Designing a small binder for a redoxin

How does a small protein hold on to a surface that mixes oily side chains, exposed backbone and polar groups already content in water? Covering the oily parts pays, but each polar group that loses its water needs a new partner. That is the problem posed by our target, a redoxin from Verrucomicrobiota.

Target sequence: MKIWLKINLTAVAALSCVSLVQAEGWGSGTELSSTLEGFALEGEVPEMEGKVTLLDFWASWCAPCKAAFPAMEKLYRNFKDEGFQIVAVSVDQKANQMQRFLDKQKPSFATLHDAGQQLVKAAEISVMPSSFLVDREGIIRFAHKGWHGKESAENLSNQIQALLAE

Starting binder, a 64-residue miniprotein: QRPLRPTVPLELFHRLRERFVREKVAPGLGSEDQFYEFFFDAVPDGLTDEEIEAAFEKFLAAVN

Backbone model:
């Protein structure tokens, strides 16, 4: 990379690693709270400090995304009083398609709309659904791709409990 | 009945949508809502990417 070579500083390993990481999406260790504030999301972004958050990316055209909602509702109801929350971000281009599903599903957790798809692009999400478990300090601890039914629900439940116990 | 597929690629949705917009919506032959309804119906049955694309070809041809 030209900037890598042109900088040619003795701090190059650290700066170059940071520069190369700038092209990567979200992973374990990513600080998320300031990242969400940089995007024009539609809906009220809930306070994430002090809460364990499941940040879920979904779309109304995505059958496995929609199939996950009943299990997500159960996870929310089971753990919300212990400081767990869900923030479900729709990547639908058409708000009416998102709203049609939400009107039927009536989730009790927070829903947001990434209408410009800027957040989903910054997170570098390639498959739906994708989700992240975020600890009480706003740090991503786990990433999940796809919905695999009961196995996914059990894995999330175990990870949520572990983060809540910290 | 086959199991529900665990993922849907974002690129698959966008590629098929863009083609439908170009070939049907832009010339005034169809609406984008028709594509959304197609994708609602095609994916829930656990179709593979190839099966979705084949179903899309039939759908595309049927939109006047």
């Amino acid at each position: 990379m030209k900037i890598w070579l042109k900088i040619n500083l003795t701090a190059v390993a650290a700066l170059s690693c940071v520069s190369l990481v700038q092209a990567e999406g979200w992973g374990s260790g990513t600080e998320l709270s300031s990242t969400l504030e940089g995007f024009a999301l539609e809906g009220e972004v809930p306070e994430m400090e002090g809460k364990v958050t499941l940040l879920d990316f979904w779309a109304s055209w995505c059958a496995p995304c929609k199939a996950a909602f009943p299990a997500m509702e159960k996870l929310y109801r089971n753990f919300k009083d212990e400081g767990f929350q869900i923030v479900a971000v729709s990547v639908d281009q058409k708000a009416n398609q998102m709203q049609r599903f939400l009107d039927k599903q009536k989730p009790s957790f927070a829903t947001l709309h990434d209408a410009g798809q800027q957040l989903v692009k910054a997170a570098e999400i390639s498959v739906m659904p994708s989700s992240f478990l975020v600890d009480r300090e706003g740090i991503i601890r786990f990433a999940h791709k796809g919905w695999h039914g009961k196995e996914s629900a059990e894995n999330l439940s175990n990870q949520i409990q572990a983060l809540l116990a910290e | 009945q086959r199991p529900l597929r665990p993922t849907v690629p974002l690129e698959l949705f966008h590629r098929l949508r863009e083609r439908f917009v170009r070939e049907k919506v832009a010339p005034g032959l169809g609406s984008e809502d028709q594509f959304y309804e197609f994708f609602f119906d095609a994916v829930p049955d656990g179709l593979t990417d190839e099966e979705i694309e084949a179903a899309f070809e039939k759908f595309l041809a049927a939109v006047n």

Every structure and outcome here is a computed prediction, with no experiment behind it.

In the starting model, an extended binder loop lies along the target's backbone, while two binder helices gather around target W61. We compare each variant with the template, meaning the best design so far. Edits always refer to the binder.

Begin in the first helix, where binder R17 rests against target Q93. Is the R17L variant predicted to be the better binder here?

Result: No, predicted far worse. Leucine only grazes Q93. A shorter, purely oily side chain probably lacks the reach and polarity that suit this glutamine. We keep R17.

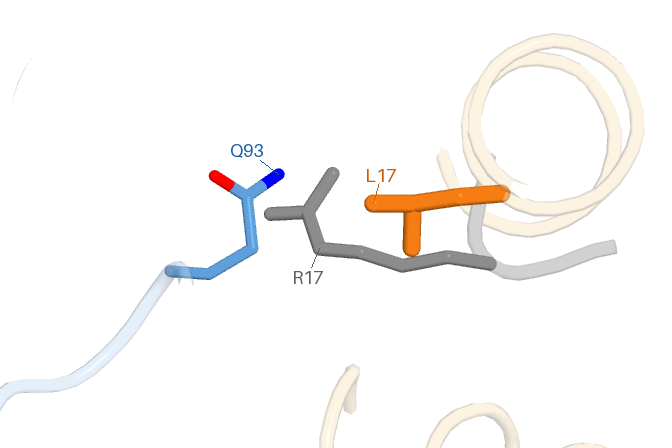
R17L beside target Q93, with the old side chain in gray, the new one in orange and the target in blue. In every panel, a dashed line is a polar contact in that particular model; a bond that most other predictions lack is treated as absent in the text.

Binder R5, in the loop, makes only glancing contact with target P64. Is predicted binding gained or reduced with R5M?

Result: Reduced, and sharply. Methionine brushes P64 just as lightly, so the contacts do not explain the loss. The positive charge may matter in some less direct way, and R5 stays.

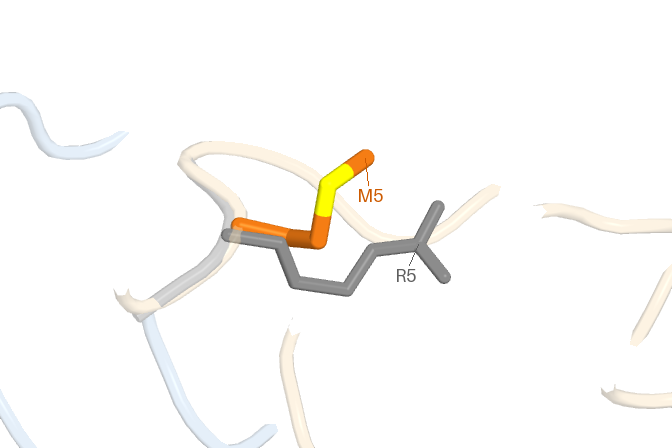
R5M, with no target residue near enough to be drawn.

Binder L10, in the first helix, nestles among target W61, I125 and M128, and its backbone hydrogen-bonds to that of target S126. Is L10A a predicted upgrade over the template for binding?

Result: No, it's a large downgrade. The variant cannot be placed reliably on the target. Alanine is presumably too small to fill this hydrophobic hollow, so we keep leucine.

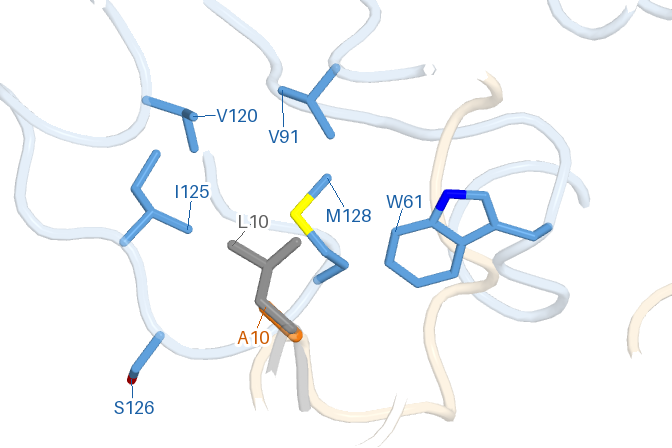
L10A laid onto the template's pose, among target W61, V120, I125, S126 and M128.

Next door in the loop, binder P9 skims target S126 and V127. In the prediction, does P9D help or hurt?

Result: Hurts, badly. Aspartate retains only a faint contact with S126. Proline restricts the backbone and may hold the loop in shape, though the new charge could also be at fault. P9 remains.

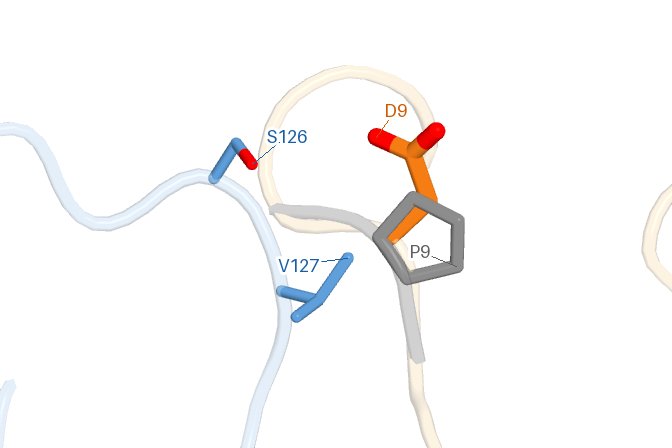
P9D near target S126 and V127.

Now take a pair. Binder L10 sits against target W61, I125 and M128, while binder Y36, in the second helix, touches target W61 and Q97 and hydrogen-bonds to the backbone of Q93. Does L10Q/Y36F leave predicted binding better or worse than the template's?

Result: Worse by a wide margin, and neither edit is kept. No dependable binding arrangement emerges. A polar amide in an oily hollow is a plausible cause, but the tyrosine hydroxyl disappears too, and we cannot separate the effects.

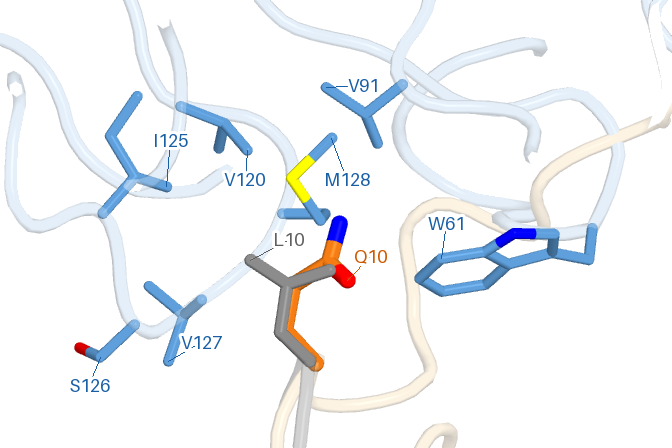
L10Q laid onto the template's pose, with target W61, V120, I125, S126 and M128.

Back in the loop, binder L4 leans on A63 and P64 of a target helix. Is the L4F variant predicted to be the better binder?

Result: No, predicted worse. Phenylalanine keeps P64 and reaches target A67, but gives up A63. Its rigid, flat ring may follow this patch of small side chains poorly. The template stands.

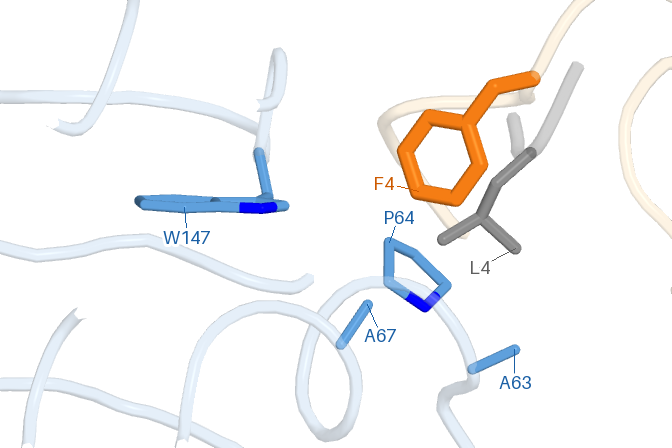
L4F with target A63, P64, A67 and W147.

Binder F13, in the first helix, lays its ring against target W61. Is modelled binding gained or reduced with F13R?

Result: Greatly reduced. The binder's position on the target becomes uncertain. A neutral ring is a natural partner for tryptophan, whereas arginine brings a charge that is probably costly to bury here. We keep F13.

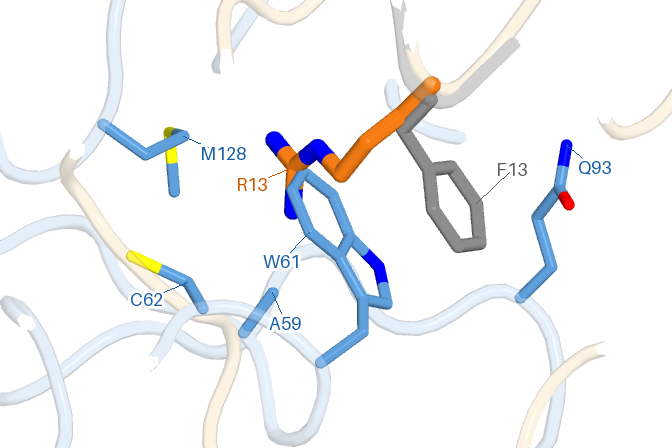
F13R laid onto the template's pose, near target A59, W61, C62, Q93 and M128.

Return to binder L10, against target W61, I125 and M128, and binder Y36, against target W61, Q93 and Q97. Is L10A/Y36F an expected upgrade over the template?

Result: No, it's a steep downgrade, and we set it aside. Again the complex cannot be modelled with confidence. L10A alone causes a large loss, so we learn little about Y36F.

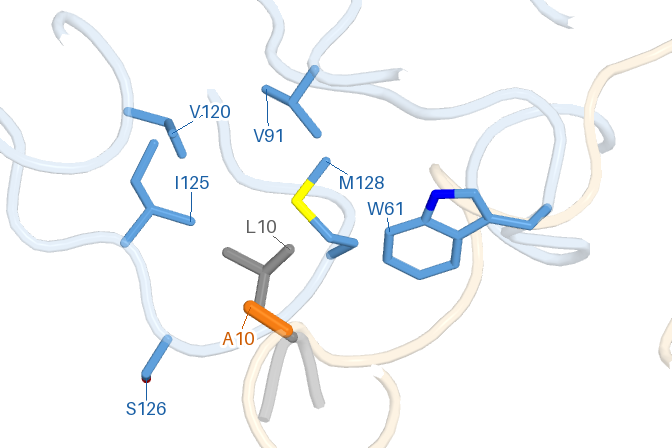
L10A from the paired variant, laid onto the template's pose among target W61, V120, I125 and M128.

In the loop, binder P6 touches target H148 and shares a backbone hydrogen bond with W147, while binder T7 lies against target V127. Does P6I/T7W help or hurt predicted binding?

Result: Hurts, severely. There is no trustworthy placement from which to read new contacts. Added bulk may keep the loop from lying close to the target, although we cannot blame either edit alone. Both are dropped.

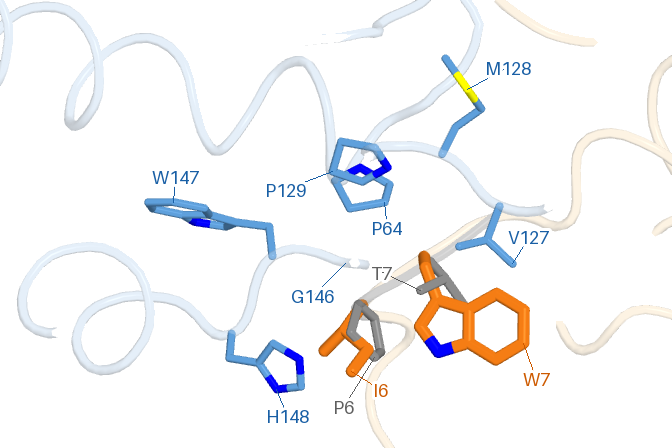
P6I/T7W with target P64, V127, M128, W147 and H148.

Consider binder T7 by itself, still against target V127. Does T7V leave the design binding better or worse in the model?

Result: Worse. Valine still meets V127, but binder V8 loses its contact with target C62. Since valine is nearly threonine's shape with a methyl replacing the hydroxyl, the position seems to prefer some polarity. T7 stays.

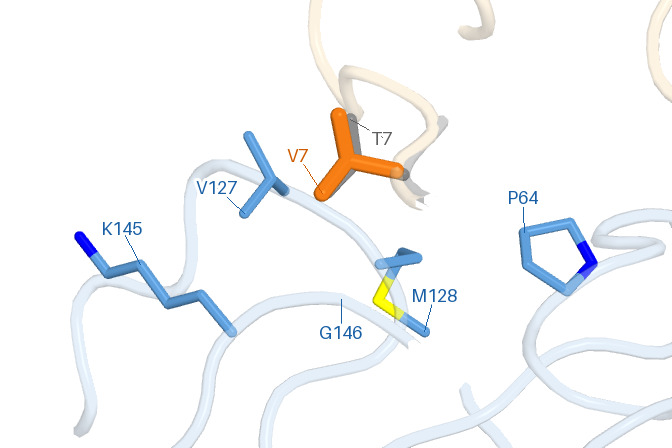
T7V with target P64, V127, M128, K145 and G146.

Look again at binder L4, resting on target A63 and P64. Is the L4M variant predicted to be the better binder here?

Result: Yes, predicted better. Methionine holds A63 and P64 and adds target A67, probably because its flexible, unbranched chain can follow the helix surface. Elsewhere, binder D33 forms a salt bridge with target R100, and binder F40 meets A63. L4M enters the template.

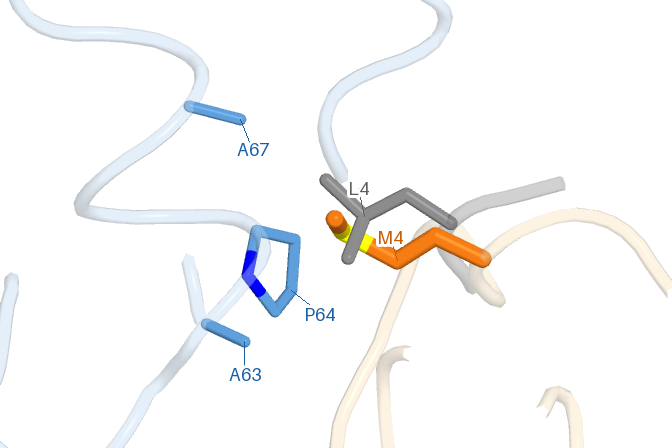
L4M beside target A63, P64 and A67.

Binder D45, in the second helix, has no lasting contact with the target. Is predicted binding gained or reduced with D45N?

Result: Neither; it's essentially unchanged. Asparagine finds no steady partner either, which suggests that this charge matters little to the interface. We keep D45.

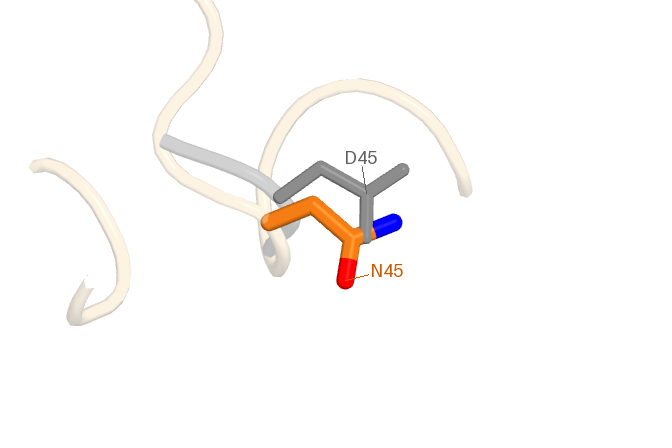
D45N, with no target residue close enough to show.

In the current template, binder H14 in the first helix hydrogen-bonds to target Q93 and Q117, and binder V43 in the second presses on target A63 and P64. Is H14N/V43G a predicted upgrade for binding?

Result: Yes, it's an upgrade. Asparagine keeps both glutamine partners, while glycine hardly reaches A63. Binder L10 trades target M128 for V120, and binder E32 loses a salt bridge with target K94. A compact amide may suit the glutamines, or removing valine may let the helix settle differently, but neither edit is tested alone. Both join L4M in the template.

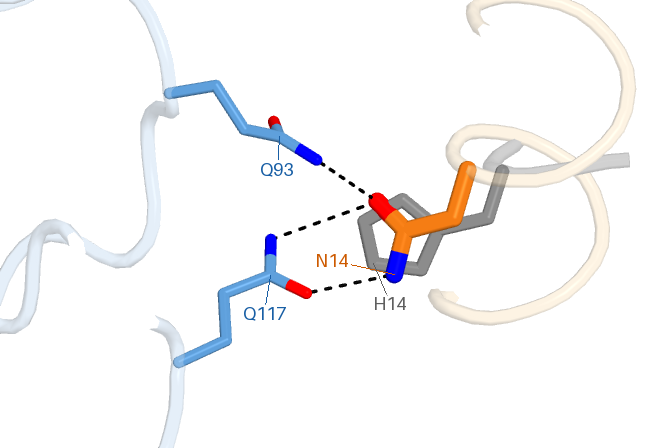
H14N with target Q93 and Q117.

On this new template, binder D45 still lacks a regular partner on the target. Does D45N help or hurt in the model now?

Result: Neither. Asparagine again forms no persistent contact. The same answer in two backgrounds strengthens the inference that acid and amide serve equally here, and D45 stays.

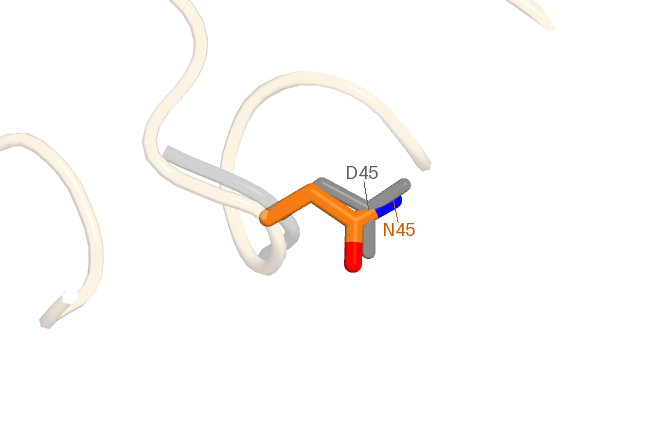
D45N on the updated template, with no target residue within drawing range.

Binder P44, in the second helix, sits against target A63. Does P44E leave expected binding better or worse than the template's?

Result: Better. Yet glutamate only brushes A63, so direct contacts do not account for the gain. Replacing proline restores a backbone amide hydrogen and may relax the helix, and glutamate is comfortable facing water. P44E is carried forward.

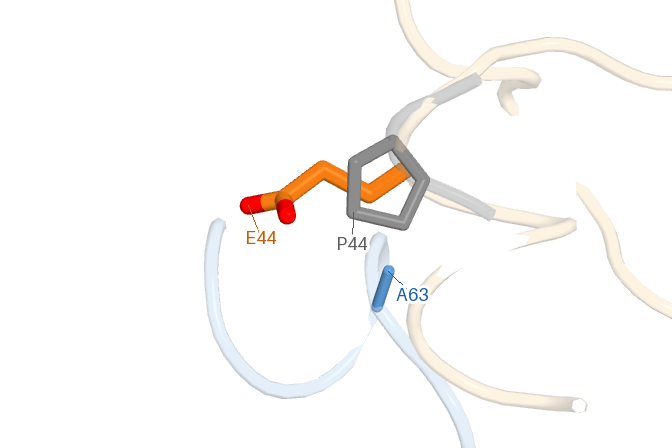
P44E beside target A63.

Binder Y36 now lies against target W61 and Q97. Is the Y36N variant predicted to be the better binder?

Result: No, predicted comparable. Asparagine touches W61 but leaves Q97. Binder D33 also loses its hydrogen bond to Q97, while binder E32 regains its salt bridge with target K94. These shifts may offset one another, and the large ring appears dispensable in this template. With no gain, Y36 stays.

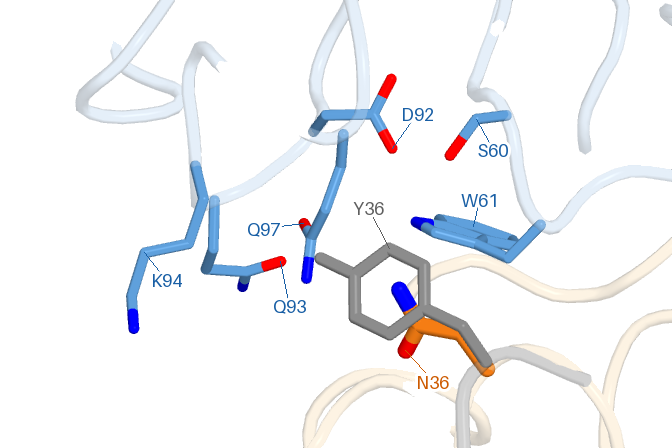
Y36N among target S60, W61, Q93, K94 and Q97.

Binder P6 still touches target H148 and pairs with the backbone of W147. Is computed binding gained or reduced with P6S?

Result: Neither; it's about the same. Serine preserves both interactions. The hydrogen bond belongs to the main chain, which is probably why another small residue can stand in. We retain P6.

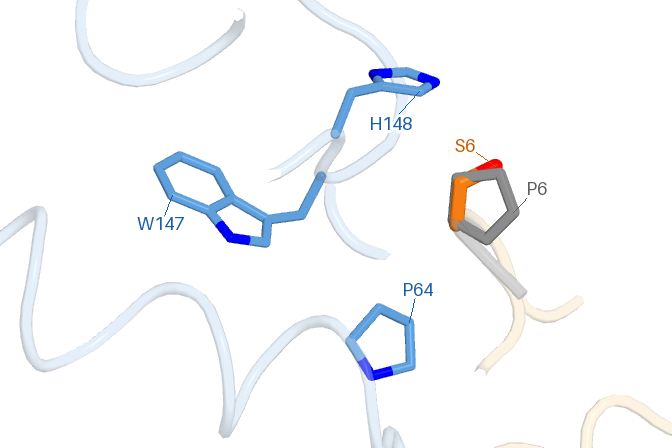
P6S near target P64, W147 and H148.

Its neighbor, binder T7, continues to rest on target V127. Is T7N a predicted upgrade over the template?

Result: No, it's a sideways move. Asparagine keeps the V127 contact. Binder V8 loses target P64, while binder Y36 gains a hydrogen bond to the backbone of target K94. Taken with the valine result on an earlier template, this suggests a preference for a small polar side chain. T7 remains.

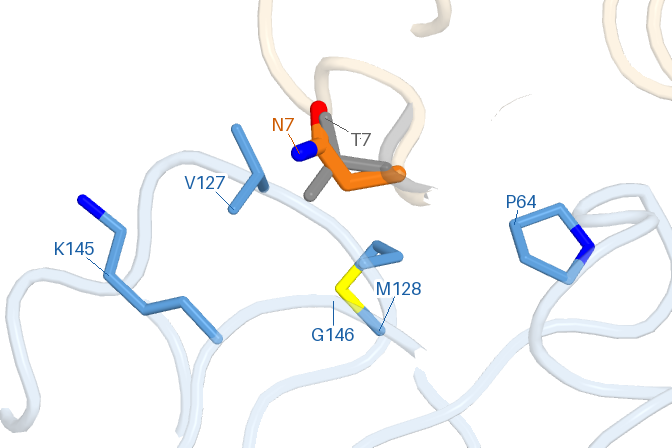
T7N with target P64, V127, M128, K145 and G146.

In the first helix, binder F13 contacts target W61, and binder N14 hydrogen-bonds to target Q93 and Q117. Does F13H/N14Q help or hurt predicted binding?

Result: Neither. Histidine still lies against W61, and glutamine bonds only to Q117. Binder Y36 picks up contact with target S60 and a hydrogen bond to its backbone. Histidine plausibly supplies the flat ring that arginine lacks, though the paired edits could mask each other's effects. The template is unchanged.

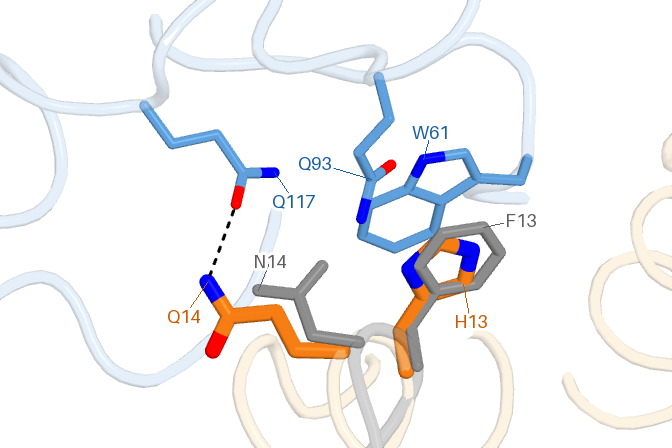
F13H/N14Q with target W61, Q93 and Q117.

The best design overall is therefore L4M/H14N/V43G/P44E. It is predicted to bind far better than the start, and its interface is modelled with confidence.

Final sequence: QRPMRPTVPLELFNRLRERFVREKVAPGLGSEDQFYEFFFDAGEDGLTDEEIEAAFEKFLAAVN

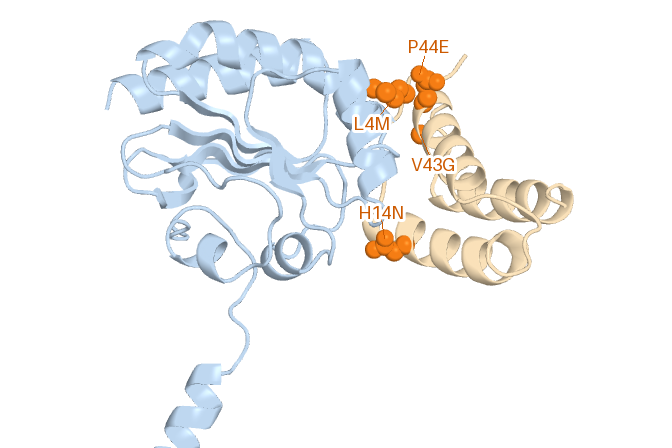
The whole final complex, with the target in pale blue, the binder in pale orange and the side chains that differ from the start as orange spheres.

So what does this target want from a binder? The predictions favor a largely hydrophobic collar around target W61, formed by binder V8, L10, F13, Y36, F39 and F40. Position 10 does best with leucine among the residues tried, and position 13 appears to need a ring, whereas position 36 tolerates asparagine. Alongside this collar, the backbones of binder residues 6, 8 and 10 hydrogen-bond to those of target W147, M128 and S126.

In the binder's loop, the predictions favor flexible methionine at 4 across target A63, P64 and A67, followed by arginine at 5, a small residue at 6, a small polar one at 7 and proline at 9. At the polar edge, they favor polar partners: binder N14 for target Q93 and Q117, binder R17 for Q93, and binder D33 for target Q97 and R100. Close packing from binder positions 43 and 44 seems unnecessary, since the best design has glycine and glutamate there.

The predictions argue against shrinking binder L10, putting arginine at 13, placing a rigid ring at 4, making 5, 7 or 17 oily, or enlarging 6 and 7 together. They also advise care with residues that scarcely meet the target, because the edits at R5 and P9 both carry a large predicted cost.